# Reading an antibody interface on the endoribonuclease YoeB

The antibody Fv studied here covers a mixed surface of bacterial YoeB: strands bearing nonpolar side chains, an acidic patch of helix, and loops rich in polar and aromatic residues.

Target sequence: MKVTFTRDGWADYTSWANERATLKRINRMIEEAVRDPAVGIGKPERLSHNLSGYWSRRITDEHRLVYRVRDEELVIVQARYHY

Starting design: VH: EVQLVQSGAEVKKPGSSVKVSCKASGGIFSRLIFSWVRQAPGQGLEWMGVIFLRLEGADYAQKFQGRVTITADESTSTAYMELSSLRSEDTAVYYCARGNGMFIPDALHYWGQGTLVTVSS VL: NFMLTQPHSVSESPGKTVTISCTRSSGSIGSNYVQWYQQRPGSAPTTVIYRNSKRPSGVPDRFSGSIDSSSNSASLTISGLKTEDEADYYCQSRETSSLEPVFGGGTKLTVL

The predicted pose of the binder on its target:
């Protein structure tokens, strides 16, 4: 399965460059989601019954990894809490 | 600072539509998540729907499905809620609200001042 | 979805303590966070408790929240009651994998 980042998803991901432990956790989540969107660390859940193909995982209590599965592609939409 | 400033009160006839605006300040508009909640006179809070600008998607309460449309205009930092086929029981104060930066907000931390919509013949 | 049931009204004297209950009809109270909102007459709601027990900045520590799995309920406790606490109070939760907040019916607090 291909991994794609939206513009905002990529900005979130790269913002973790100096937070090694968090970045390693996000990378593991992405690897696991590529194998199976519903299985892995961070308590994977559908975002909503009405928003087809969207998933979230808990990076921390505050931060979520949000991704969409479509056409053999995993699209990272968000990877950081934003004020 | 976060502020949500809503459009003014409206008086509408049954069968018409109303479009309430909610201008947001503070933060990056495209990252915000807006909910719409209404309150009939003397009644409790009733969720109508939510828009996620990052997902370009909205989700609506089943009760309002087909009558409500929630949109946003990034150029003016304004969210909108439009309710069609108005009835007298749609008389309420309509609020916009958002969470404190969480993607799936647990709480609605910021509320607009409310917009009274009166539906009368 | 589930329902959240609150008493219609409660009253208590200044300086005393009041507890407002919020009972969940199905599923566990602990499966999703509970929030509490205060709404003074003519005003928009404001958050006084989020994530079961946390207070936003500016909310006095005499406001506290808890959940109880045995009664499947949440509670808002206000100690040292002041006349300014007279308001409607709403609890709120949601289902897992749903974006819809579920509000309780509200409780009118009167401070006599």
């Amino acid at each position: 399965m291909k991994v794609t980042f939206t513009r905002d998803g990529w900005a979130d991901y790269t913002s973790w460059a100096n937070e090694r432990a968090t970045l390693k956790r996000i990378n593991r989540m992405i690897e696991e989601a590529v194998r199976d969107p519903a299985v892995g660390i961070g308590k994977p859940e559908r975002l909503s019954h009405n928003l087809s193909g969207y998933w979230s995982r808990r990076i921390t209590d505050e931060h979520r990894l949000v991704y969409r599965v479509r056409d053999e592609e995993l699209v990272i939409v968000q990877a950081r809490y934003h004020y | 600072e976060v502020q949500l400033v809503q459009s003014g009160a409206e008086v509408k006839k049954p069968g018409s539509s109303v479009k309430v605006s909610c201008k947001a300040s503070g933060g990056i508009f495209s990252r915000l998540i807006f909910s719409w909640v209404r309150q009939a006179p003397g009644q409790g809070l009733e969720w109508m729907g939510v828009i996620f600008l990052r997902l370009e998607g909205a989700d609506y309460a089943q009760k309002f499905q087909g009558r409500v449309t929630i949109t946003a205009d990034e150029s003016t930092s304004t969210a909108y809620m439009e309710l069609s086929s108005l009835r007298s029981e749609d008389t309420a104060v309509y609020y916009c609200a958002r969470g404190n930066g969480m993607f799936i907000p647990d709480a609605l931390h910021y509320w607009g001042q409310g917009t009274l919509v009166t539906v009368s013949s | 979805n589930f329902m959240l049931t609150q008493p219609h009204s409660v009253s208590e004297s200044p300086g005393k303590t009041v507890t407002i209950s919020c009972t969940r009809s199905s599923g566990s109270i602990g499966s999703n966070y509970v929030q509490w909102y205060q709404q003074r007459p003519g005003s928009a709601p404001t958050t006084v408790i989020y994530r079961n027990s946390k207070r936003p900045s500016g909310v006095p520590d005499r406001f506290s929240g808890s959940i109880d799995s045995s009664s499947n309920s949440a509670s808002l406790t206000i100690s040292g009651l002041k006349t300014e606490d007279e308001a409607d109070y709403y609890c709120q939760s949601r289902e897992t994998s749903s974006l819809e907040p579920v509000f309780g019916g509200g409780t009118k607090l009167t401070v006599l």

Every structure and outcome below is a structural model's prediction, plausible but untested by experiment. Each trial is compared with the parent sequence, meaning the best design so far. Binder residues are marked VH or VL, and all others belong to YoeB. Numbering is sequential along each chain.

## VH L55V

Would the L55V variant outcompete the parent sequence for YoeB?

Prediction: No, plausibly it would lose. VH Leu55, in CDR-H2, rests against Tyr54 and Val77. Valine is shorter and may not reach them, though the variant cannot be placed reliably.

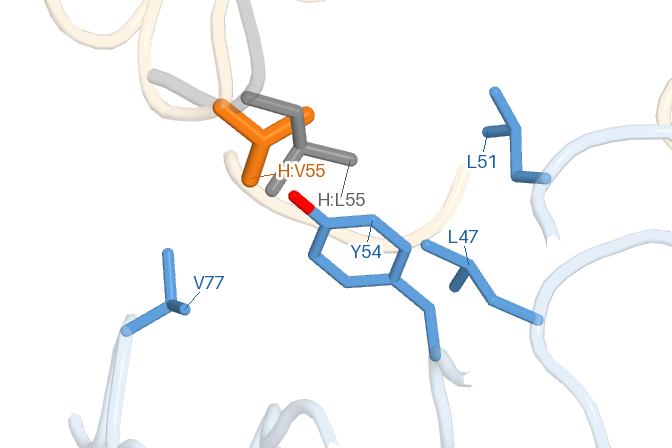
VH L55V overlaid on the parent pose near Leu47, Leu51, Tyr54 and Val77, with the old side chain gray, the new orange and target residues blue. In every panel, a dashed line is a polar contact in that particular model; the text counts only contacts that most of the models share.

## VH A58V

Is A58V likely to gain or lose affinity?

Prediction: Likely to lose it. VH Ala58, in CDR-H2, only grazes Leu51. The variant's binding geometry is uncertain, and so faint a contact does not explain the loss.

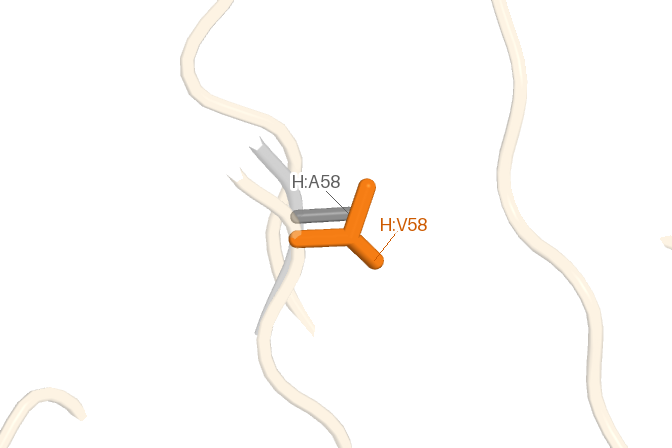
VH A58V, with no target residue close enough to draw.

## VH G27T/R98K

Is the G27T/R98K variant a stronger binder?

Prediction: No, it is weaker. VH Gly27 in CDR-H1 and VH Arg98 in CDR-H3 each brush Tyr83, and the variant has no dependable pose. Either edit might disturb loop shape, but their effects cannot be separated.

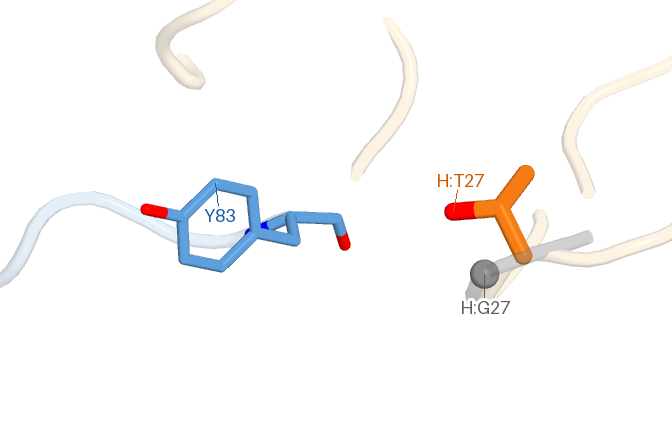
VH G27T overlaid on the parent pose beside Tyr83.

## VH D59A

Would D59A beat the parent sequence to the target?

Prediction: No, plausibly it would lose by a wide margin. VH Asp59, in CDR-H2, hydrogen-bonds to Ser48 and Asn50. Alanine's methyl group cannot do so, which probably removes an anchor, and no convincing bound arrangement emerges.

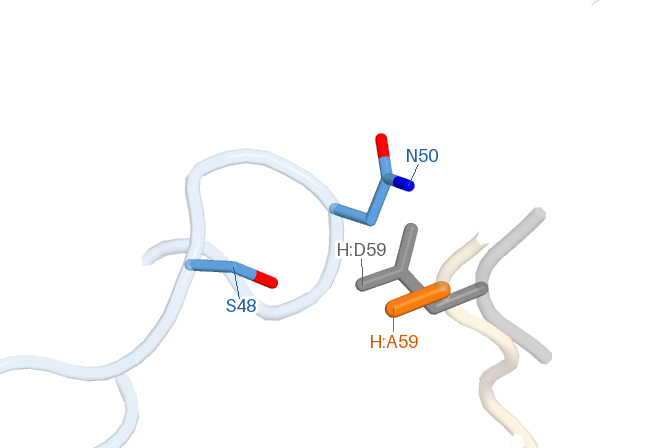
VH D59A with Ser48 and Asn50.

## VH I104T

Should I104T raise or lower affinity?

Prediction: Likely neither; affinity probably holds. VH Ile104, in CDR-H3, lies against Leu47, whereas threonine meets Tyr81. VH Asp106 gains a salt bridge to Arg64 while VH Arg54 loses its hydrogen bond to Gln78, changes that may cancel. The edit is not kept.

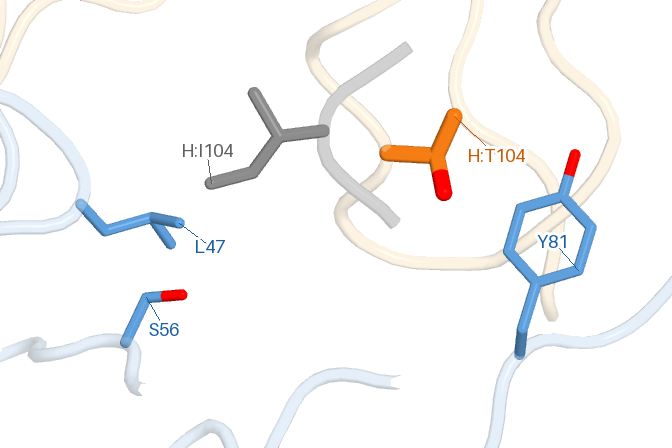
VH I104T with Leu47, Ser56 and Tyr81.

## VH F52Y

Does F52Y make a stronger binder?

Prediction: No, a weaker one. VH Phe52, in CDR-H2, makes a nonpolar contact with Leu51. An added hydroxyl may be too bulky or polar there, but the variant's placement is too uncertain to tell.

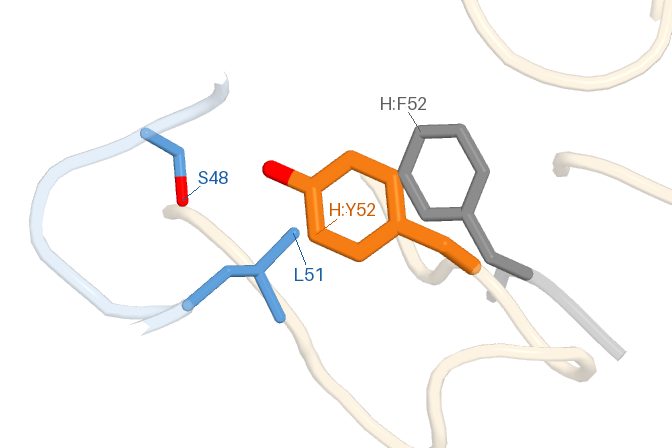
VH F52Y with Ser48 and Leu51.

## VL S98V

Would the S98V variant outcompete the parent sequence?

Prediction: Plausibly not; they look evenly matched. VL Ser98, in CDR-L3, skims Leu47, and valine touches His49 just as lightly. Although VH Met102 gains contact with Gln78, the edited position seems peripheral, and serine stays.

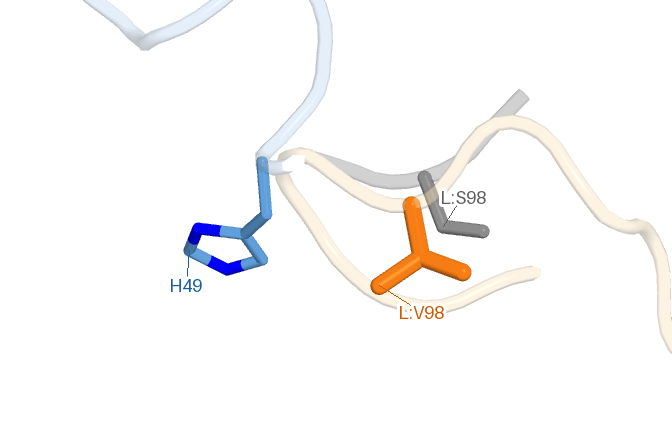
VL S98V beside His49.

## VH P105F

Is P105F likely to gain or lose affinity?

Prediction: Likely to gain it. VH Pro105, in CDR-H3, has no lasting target contact, while phenylalanine reaches Glu45. VH Asp59 now meets Leu51, and VH Met102 lies against Gln78 and bonds to it through the backbone. The added packing appears to outweigh hydrogen bonds lost from VH Arg31 and VH Gly101 to His82, and from VH Arg54 to Gln78. The edit is carried forward.

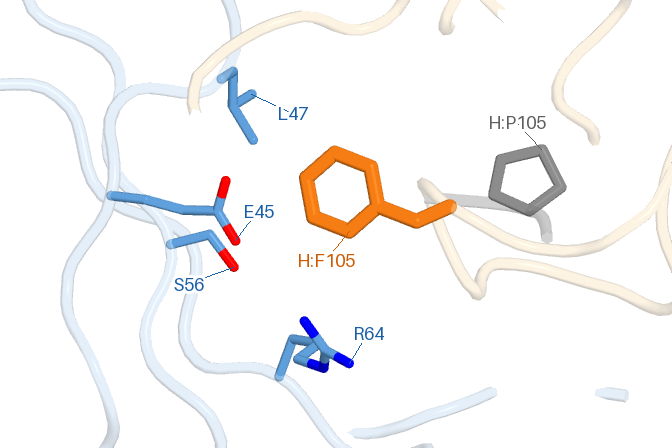
VH P105F with Glu45, Leu47, Ser56 and Arg64.

## VH N100I/G101Y

Is the N100I/G101Y variant a stronger binder?

Prediction: No, it is weaker. In CDR-H3, VH Ile100 trades asparagine's backbone hydrogen bond to Tyr81 for contact with Tyr83. VH Tyr101 presses on Tyr81 and His82, which glycine hardly reaches. Among other shifts, VH Met102 loses its backbone bond with His82. Extra bulk may be a poor substitute for backbone pairing, though neither edit can be blamed alone.

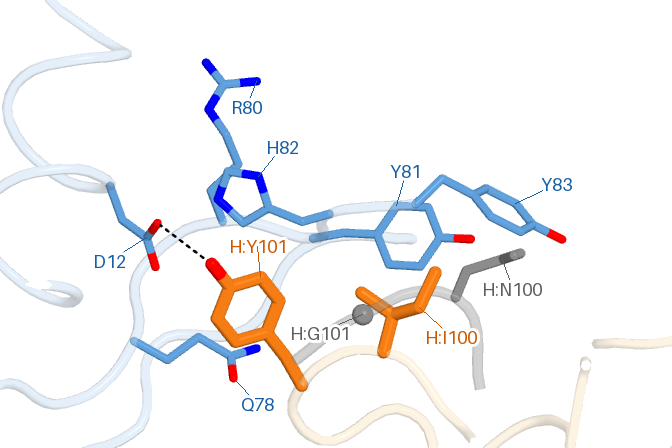
VH N100I/G101Y, with the parent overlaid on the new pose, near Asp12, Gln78, Arg80, Tyr81, His82 and Tyr83.

## VL S97Q

Would S97Q win against the parent sequence?

Prediction: No, plausibly it would lose. VL Ser97, in CDR-L3, touches Arg46 and makes a backbone hydrogen bond to Glu45. Glutamine keeps both and adds packing against Glu45, so the contacts do not explain the loss.

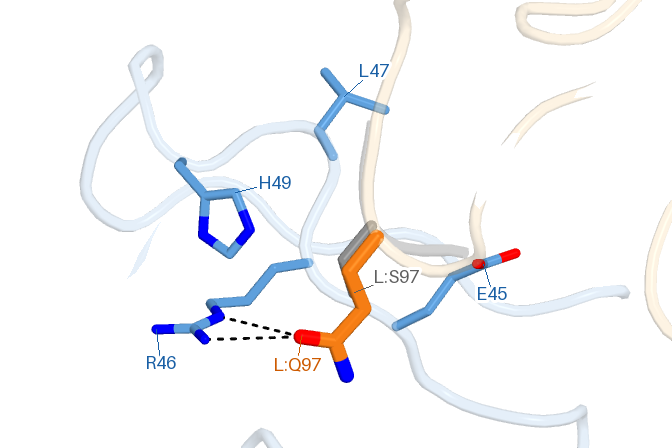
VL S97Q with Glu45, Arg46, Leu47 and His49.

## VH M102N

Should M102N raise or lower affinity?

Prediction: Likely to raise it greatly. VH Met102, in CDR-H3, already lies against Gln78 and His82, with backbone hydrogen bonds to both. Asparagine retains these, touches Tyr81, and adds hydrogen bonds to Gln78 and the backbones of Arg80 and His82. Its short amide probably satisfies polar groups that methionine cannot. Nearby, VH Asn100 gains contact with Tyr81, and VH Phe105 replaces VH Ile104 against Leu47. This variant becomes the parent sequence.

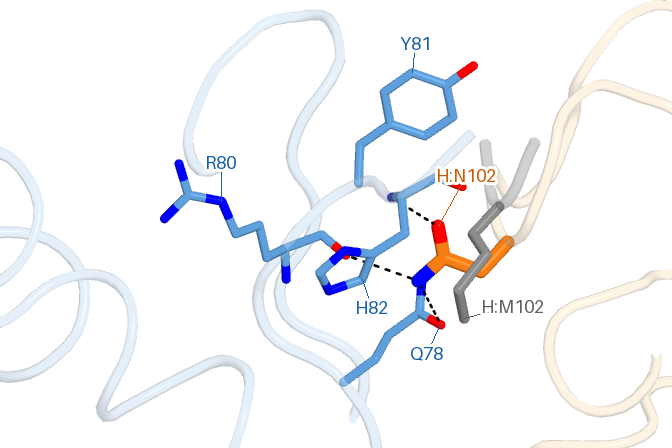
VH M102N with Gln78, Arg80, Tyr81 and His82.

## VH L55Y

Does L55Y make a stronger binder?

Prediction: No, a far weaker one. Like VH Leu55, tyrosine contacts Tyr54, Val66 and Val77, but it exchanges a backbone hydrogen bond to Tyr54 for a bond to Gln78. VH Asn100 also loses its packing against Tyr81, as does VL Tyr33 against Asp61. Since valine also fares worse, this site seems to favor leucine's size and shape.

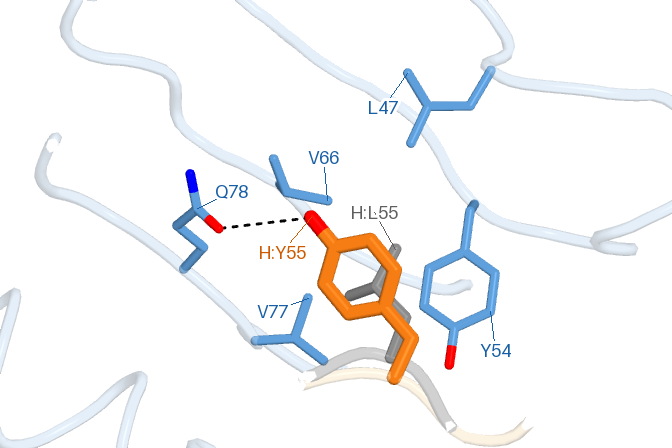
VH L55Y with Leu47, Tyr54, Val66, Val77 and Gln78.

## VL Y33D

Would the Y33D variant outcompete the parent sequence?

Prediction: Plausibly not; the two look level. VL Tyr33, in CDR-L1, leans on Asp61 and hydrogen-bonds to it, whereas aspartate makes no persistent contact. That interaction apparently contributes little. The edit is not adopted.

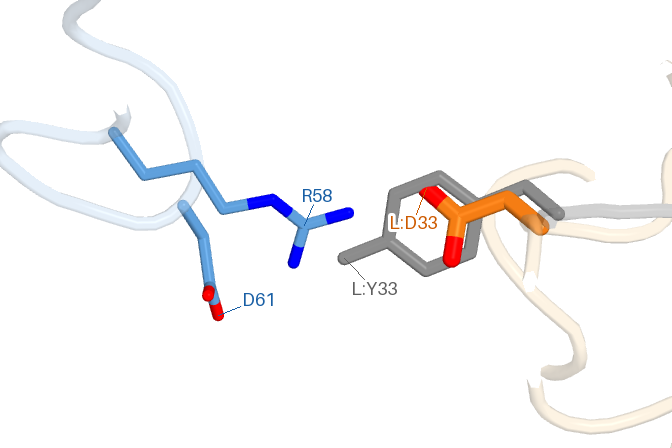
VL Y33D with Arg58 and Asp61.

## VH F52L/VL S97G

Is F52L/S97G likely to gain or lose affinity?

Prediction: Likely to gain it. VH Leu52 only brushes Leu51, where phenylalanine sits snugly. VL Gly97 gives up serine's packing and hydrogen bond with Arg46 and makes a backbone bond to Glu45. VH Arg31 also gains a bond to the backbone of Tyr83. Smaller residues may let the loops settle, consistent with the losses for larger ones at both positions, but neither edit is tested alone. Both are kept.

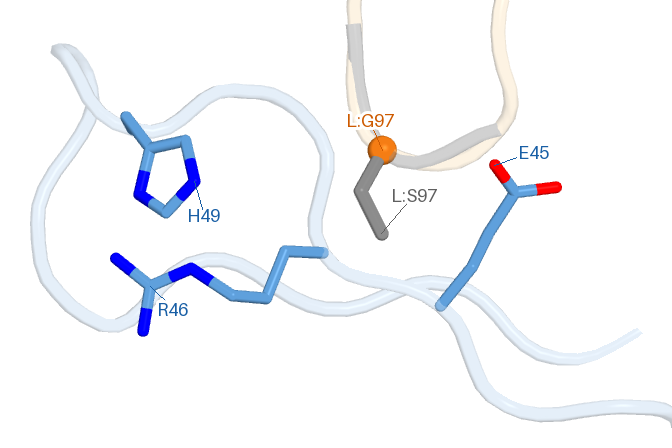
VL S97G with Glu45, Arg46 and His49.

## VH R54Y

Is the R54Y variant a stronger binder?

Prediction: No, it is weaker. VH Arg54, in CDR-H2, forms salt bridges with Asp8 and Asp12 on the helix. Tyrosine instead lies against Val77 and Gln78, and VH Asp59 loses touch with Leu51. Neutral packing probably cannot repay the lost charge pairing.

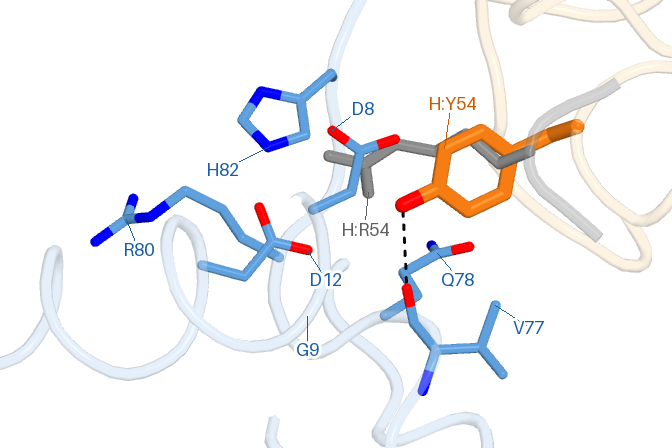
VH R54Y with Asp8, Gly9, Asp12, Val77, Gln78, Arg80 and His82.

## What does YoeB want from a binder?

The best design carries VH F52L/M102N/P105F and VL S97G. It is predicted to bind far better than the start, with a confidently modelled interface.

Final design: VH: EVQLVQSGAEVKKPGSSVKVSCKASGGIFSRLIFSWVRQAPGQGLEWMGVILLRLEGADYAQKFQGRVTITADESTSTAYMELSSLRSEDTAVYYCARGNGNFIFDALHYWGQGTLVTVSS VL: NFMLTQPHSVSESPGKTVTISCTRSSGSIGSNYVQWYQQRPGSAPTTVIYRNSKRPSGVPDRFSGSIDSSSNSASLTISGLKTEDEADYYCQSRETGSLEPVFGGGTKLTVL

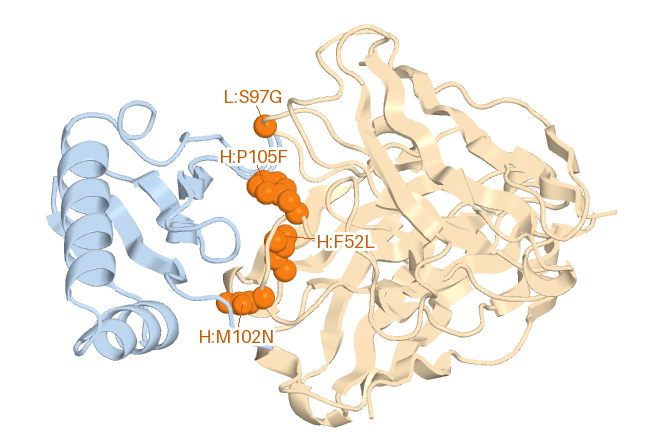
The whole final complex, with YoeB pale blue, the binder pale orange and side chains that differ from the start as orange spheres.

The predictions favor a CDR-H3 that combines polar fit with nonpolar packing. A small amide at VH 102 bonds to Gln78 and the backbone of YoeB's terminal loop, while an aromatic ring at VH 105 covers Glu45, Leu47 and Arg64. In CDR-H2, they favor a positive charge at VH 54 facing Asp8 and Asp12, leucine at VH 55 against Tyr54 and Val77, and a hydrogen-bonding aspartate at VH 59 for Ser48 and Asn50. Smaller residues at VH 52 and VL 97 are favored as a pair, while VH 104, VL 33 and VL 98 tolerate the substitutions tried.

The predictions argue against removing the polar anchors, resizing VH 55, or adding bulk at VH 52, VH 58, VL 97, or VH 100 and 101 together, even where a larger side chain makes new contacts.